# Side-chain chemistry in a minibinder for a RelE/StbE family toxin

A largely helical protein surface that mixes nonpolar side chains with amides and charges poses a chemical problem: a binder must cover the former without leaving the latter buried and unpaired. Here that surface belonged to a RelE/StbE family addiction module toxin from the Terrabacteria group, and the binder had 74 residues. All structures and outcomes were computational predictions, not laboratory measurements.

Target sequence: MYEVEILPRALGDMNEAVSYIARTLHSPNAAQSLAVGLNAAIEGLSEYPYSHPAYVPIRSLRHEYRRIMVGNYAVFYWVDEAASTVTVARVVYAKRDLNHQLR

Starting binder sequence: SLKELFFKEADKLEKEAKNLKSSKASIVVAFAYFAGAEAKFVEYVRKSGSSDEESLKKYKLLKKLYEDFVKKNQ

The two are predicted to dock like this:
């Protein structure tokens, strides 16, 4: 089993995403569904942290990130096998559709 | 009615708070439900021109419930 740590930035990311959907988009049911999905995905990392694909960008990073998709949001985390820990670092809007961004 | 929708969202938060596992990630769930109830309360008050005592008392209880949950799980 792994101990799951959540960086303060990742907590802020999640609160910001949920707040945006609930308040700005006026979609509280969608915000609730996202929050439940994020919580379930993060809780599952204590048992199966390798069940999600590695995220390997062109740039080198300090950590070997893995990614979980929860709706349109990506949860980025890494595993420290020696310490038996999982660190959730960021939660970001991952559906930056290239067509949507370029329009 | 808008009052009924607010109390429906309030019931959801109260039930969810009882069932949530204590963790830092569960704070986000509590926040999502509180934001939903708050949005309905604000809409109700805006359209009614004021709030009644029952609805205001419920809103204050929900806010305290959320704040206590955050304190417990920080």
């Amino acid at each position: 089993m792994y101990e799951v740590e959540i960086l303060p930035r990742a907590l802020g990311d999640m609160n910001e995403a949920v707040s945006y959907i609930a308040r700005t988009l006026h979609s509280p049911n969608a915000a609730q569904s996202l929050a439940v999905g994020l919580n379930a995905a993060i809780e599952g990392l204590s048992e199966y942290p390798y069940s999600h694909p590695a995220y390997v960008p062109i740039r080198s990073l300090r950590h070997e990130y893995r990614r979980i998709m929860v709706g349109n949001y990506a949860v980025f985390y890494w595993v420290d096998e020696a310490a038996s820990t999982v660190t959730v670092a960021r939660v970001v809007y991952a559906k930056r559709d290239l067509n949507h961004q370029l329009r | 009615s808008l009052k009924e929708l607010f109390f429906k969202e309030a019931d959801k938060l109260e039930k969810e708070a009882k069932n949530l596992k204590s963790s830092k990630a569960s704070i986000v769930v509590a926040f999502a439900y509180f934001a939903g109830a708050e949005a309905k309360f604000v809409e109700y008050v805006r359209k009614s021109g004021s709030s009644d005592e029952e609805s205001l008392k419920k809103y204050k209880l929900l806010k305290k419930l959320y704040e206590d949950f955050v304190k417990k799980n920080q």

The binder lay against the target mainly through its helix 2, with helix 1 adding hydrogen bonds. Each design was made from, and compared with, the current lead, initially the starting binder. Mutations always refer to the binder.

## The middle of helix 2

The first design changed Tyr33, which rested against target Gln32, to Phe. It ranked far worse, and no reliable bound arrangement emerged. Only a hydroxyl had been removed, suggesting that this group mattered, although the contacts did not show how.

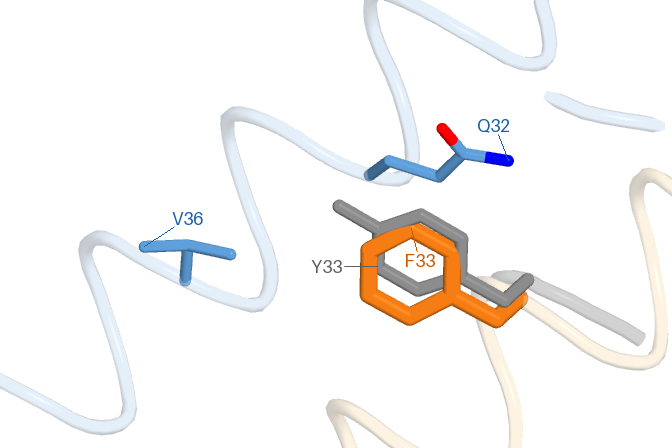
Tyr33 to Phe beside target Gln32 and Val36, with the old side chain gray, the new one orange and target residues blue. Only one of the repeated predictions is pictured each time, with dashes for its possible hydrogen bonds; the description keeps to bonds found in a majority of the models.

Ala35, which grazed target Ala22 and Arg23, was mutated to Trp. This design scored below the current lead. The indole hydrogen-bonded to target Asn15 and lay against Ser19 and Arg23, but the binder moved, breaking the hydrogen bond from its Lys12 to target Gln32. The ring was probably too bulky for the original fit.

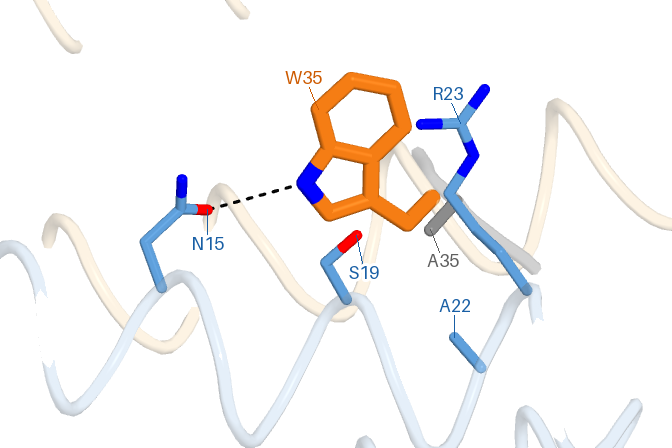
Ala35 to Trp, with target Asn15, Ser19, Ala22 and Arg23.

Val28 to Thr altered a residue nestled against target Met14, Val18 and Ala35. The ranking was essentially unchanged. Thr, similar in shape, kept the Met14 and Val18 contacts and traded the one with Ala35 for a hydrogen bond to target Asn15, apparently an even exchange. Val was retained.

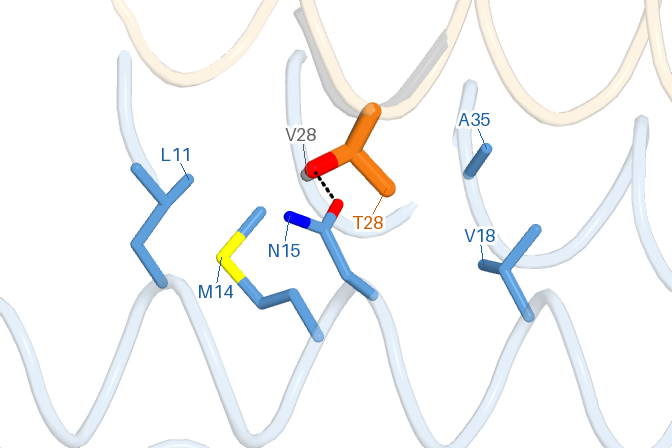
Val28 to Thr, with target Leu11, Met14, Asn15, Val18 and Ala35.

## The edges of the site

Lys21, a loop residue in marginal contact with target Glu43, became Arg. The design scored level with the current lead and was not kept. Arg found no lasting partner, so exchanging one positive charge for another seemed immaterial here.

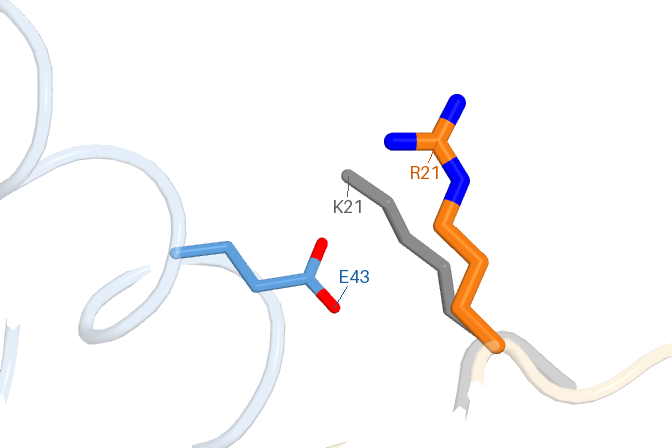
Lys21 to Arg, with target Glu43.

Glu38 to Gly removed a side chain that formed a salt bridge with target Arg23. Predicted binding was weaker. Gly made no stable contact, and the binder shifted, losing contacts that included the one between its Phe31 and Arg23. Loss of the charge pair was a likely cause, perhaps compounded by glycine's poor helix propensity.

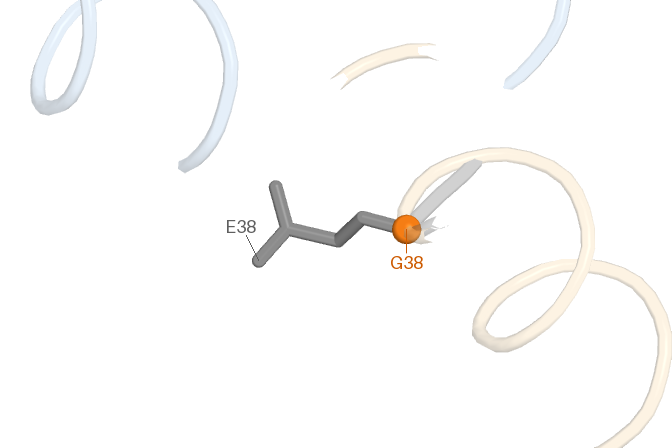
Glu38 to Gly, with the old binder laid onto the new pose and no target residue near enough to draw.

Lys24, which only brushed target Ile6 and Leu11, was replaced by Met. The design ranked worse and could not be placed on the target with confidence. Such faint original contacts did not explain the result.

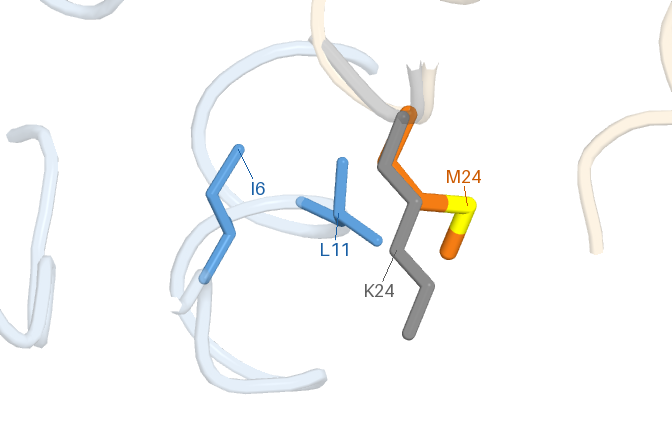
Lys24 to Met, overlaid on the earlier design's pose, with target Ile6 and Leu11.

Gly36 to Leu added a side chain where the binder had just skimmed target Pro28 and Gln32. It scored below the current lead. Leu reached Pro28, but the binder was displaced, losing the hydrogen bonds from its Lys12 to target Gln32 and from its Ser26 backbone to target Asn39. Glycine may have allowed a closer approach.

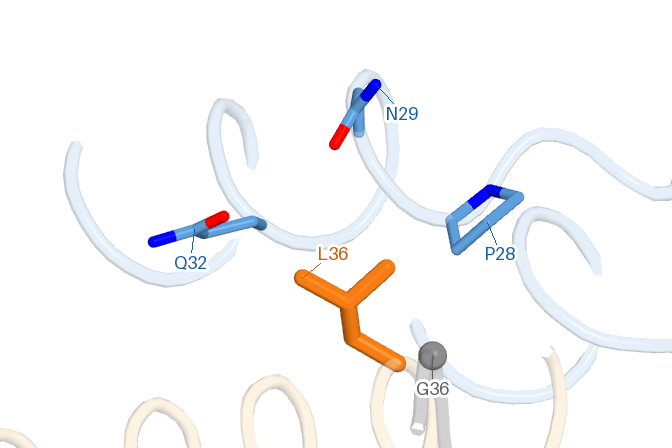
Gly36 to Leu, with target Pro28, Asn29 and Gln32.

## Helix 2 opposite target Ala22 and Gln32

Ala39, which had no persistent contact with the target, was mutated to Ile. The design was predicted to bind more tightly and became the current lead. Ile reached target Ala22 and Pro28, probably covering nonpolar surface beyond the range of a methyl group.

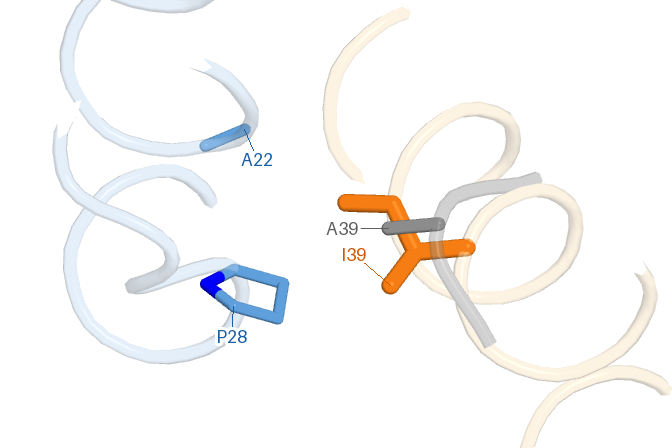
Ala39 to Ile, with target Ala22 and Pro28.

The next design changed that Ile39, seated against target Ala22 and Pro28, to Arg. It ranked far worse. Arg lay against target His26 and Pro28, leaving Ala22 and forming no salt bridge. A long, charged side chain appeared ill suited to this nonpolar patch.

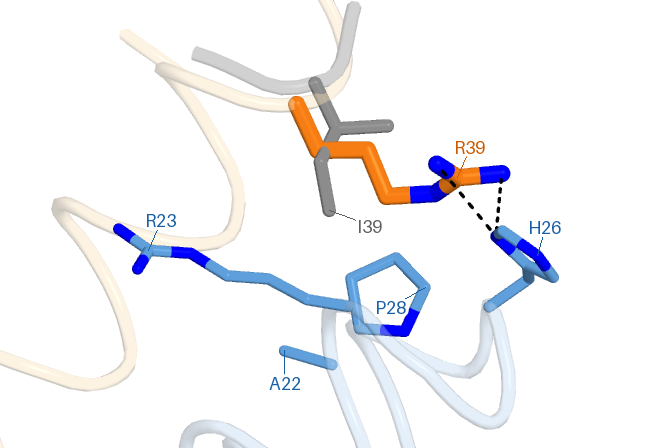
Ile39 to Arg, with target Ala22, Arg23, His26 and Pro28.

Ala35, now lightly touching only target Ala22, was changed to Leu. This design scored above the current lead and replaced it. Leu settled against target Val18, Ser19 and Ala22, and seemed large enough to fill the space without displacing the binder as Trp had.

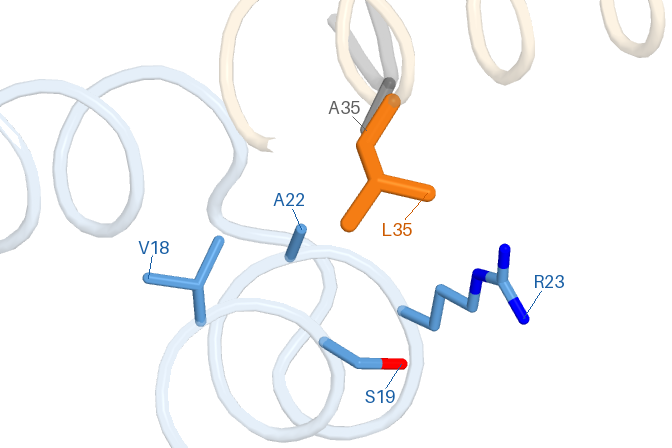
Ala35 to Leu, with target Val18, Ser19, Ala22 and Arg23.

Ala32 to Arg enlarged a residue that sat directly against target Gln32. Binding was predicted to be far weaker, and the modelled complex was uncertain. Most likely there was no room for a long, charged side chain where the helices met.

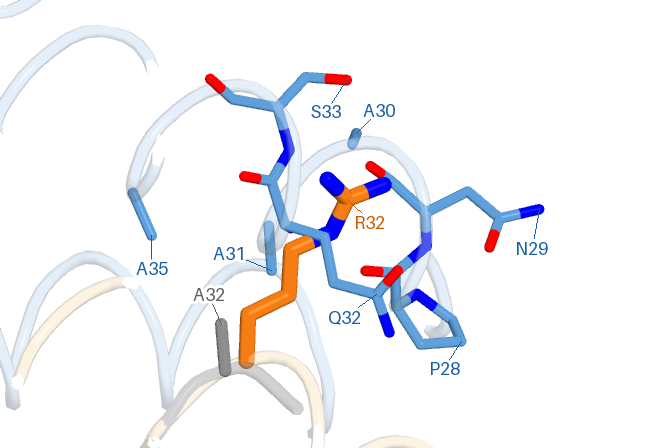
Ala32 to Arg, overlaid on the earlier design's pose, with target residues including Pro28, Ala31, Gln32 and Ala35.

## Helix 1 and the flanks of helix 2

In helix 1, Ala17 made no regular contact with the target and was mutated to Leu. The design ranked better and became the current lead. Leu did not engage the target either, so the contacts offered no explanation; improved packing within the binder was one possibility.

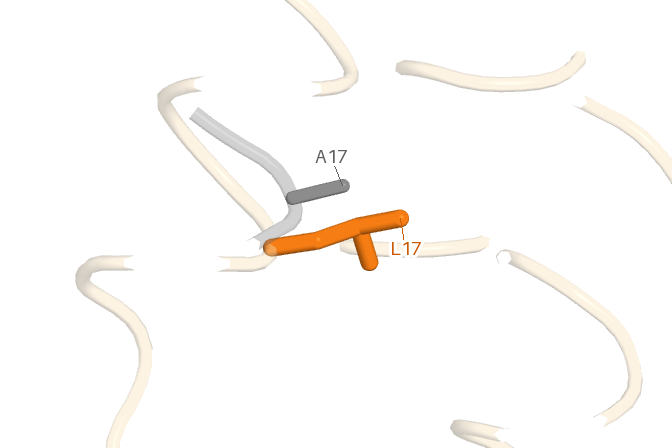
Ala17 to Leu, with no target residue near enough to draw.

Glu38, still paired with target Arg23, was changed to Trp. This design scored below the current lead. Trp found no stable partner, and new hydrogen bonds elsewhere, from binder Lys24 to the target's Ile6 backbone and from binder Lys40 to target Asn29, came with loss of the one from Lys12 to target Gln32. Together with Gly, this suggested that the position needed its negative charge.

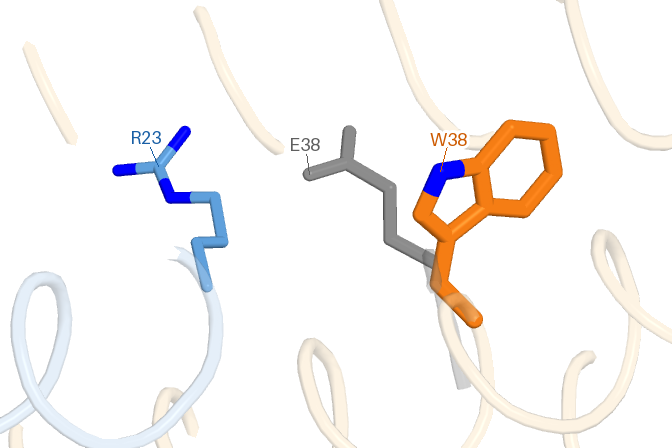
Glu38 to Trp, with target Arg23.

Ile27, which had no consistent contact with the target, became Leu. The ranking hardly moved, and Ile was kept. Leu also stayed clear of the target, so the two isomers seemed interchangeable here.

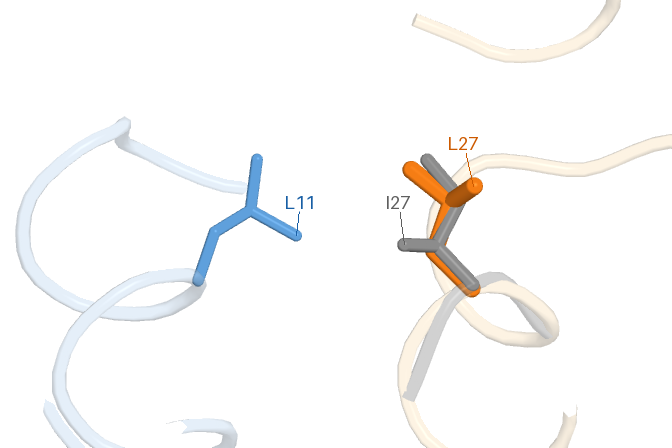
Ile27 to Leu, with target Leu11.

Glu9 had hydrogen-bonded to target Gln32 at the start but only grazed it in the current lead. With Glu9 mutated to Phe, the design was predicted to bind more weakly. Phe made no lasting contact; binder Ser23 gained a hydrogen bond to target Glu43, while Lys12 lost its bond to Gln32. Glu9 may have helped position the oppositely charged Lys12, about one helical turn away.

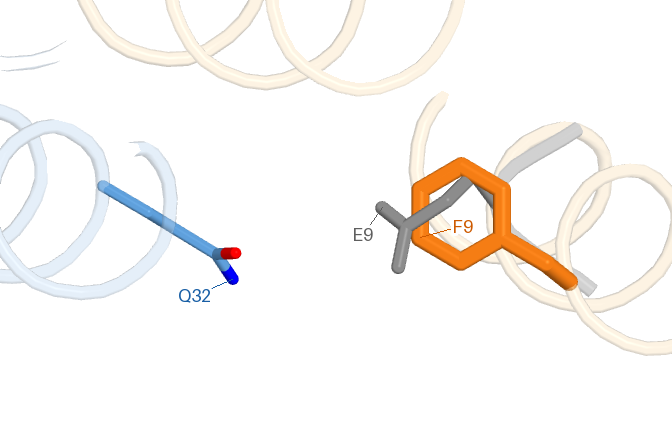
Glu9 to Phe, with target Gln32.

Leu35 to Asn replaced the side chain covering target Val18, Ser19 and Ala22 with an amide of similar size. The design ranked far worse. Asn hydrogen-bonded to target Arg23, but the binder shifted, separating its Lys12 from target Gln32 and its Ala25 from target Asn39. As with Trp, a new hydrogen bond apparently could not substitute for a close nonpolar fit.

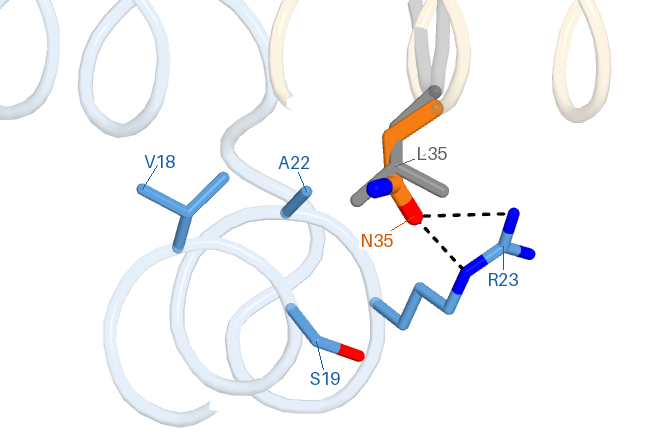
Leu35 to Asn, with target Val18, Ser19, Ala22 and Arg23.

## The complete interface

The best design carried Ala39 to Ile, Ala35 to Leu and Ala17 to Leu. It ranked far better than the starting binder, and its interface was predicted with confidence.

Final binder sequence: SLKELFFKEADKLEKELKNLKSSKASIVVAFAYFLGAEIKFVEYVRKSGSSDEESLKKYKLLKKLYEDFVKKNQ

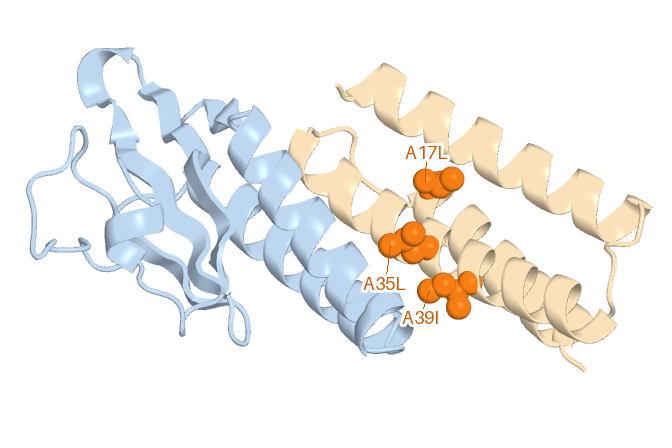
The final complex, with the target pale blue, the binder pale orange and the side chains that differ from the start as orange spheres.

The predictions favored a helix presenting medium-sized aliphatic side chains: Leu35 against target Val18, Ser19 and Ala22, and Ile39 against Ala22. Binder Phe31 covered target Asn15, Val18 and Ser19, while Ala25, Val28 and Val29 spanned the surface formed by target Met14, Ala35, Val36, Asn39 and Ile42. Of these last four binder positions, only 28 was varied, and it tolerated Thr. Away from the interface, Leu was preferred to Ala at 17.

Around this core, the predictions favored small residues at binder positions 32 and 36, Tyr rather than Phe at 33, and retention of Glu9 and Lys24. The polar links worth preserving were binder Glu38 to target Arg23, the Ser26 backbone to target Asn39, and Lys12 to target Gln32, which was lost in many lower-ranked designs. The predictions disfavored Trp or Asn at 35, Arg at 32 or 39, removal of the acid at 38, and new contacts bought by moving the binder out of place.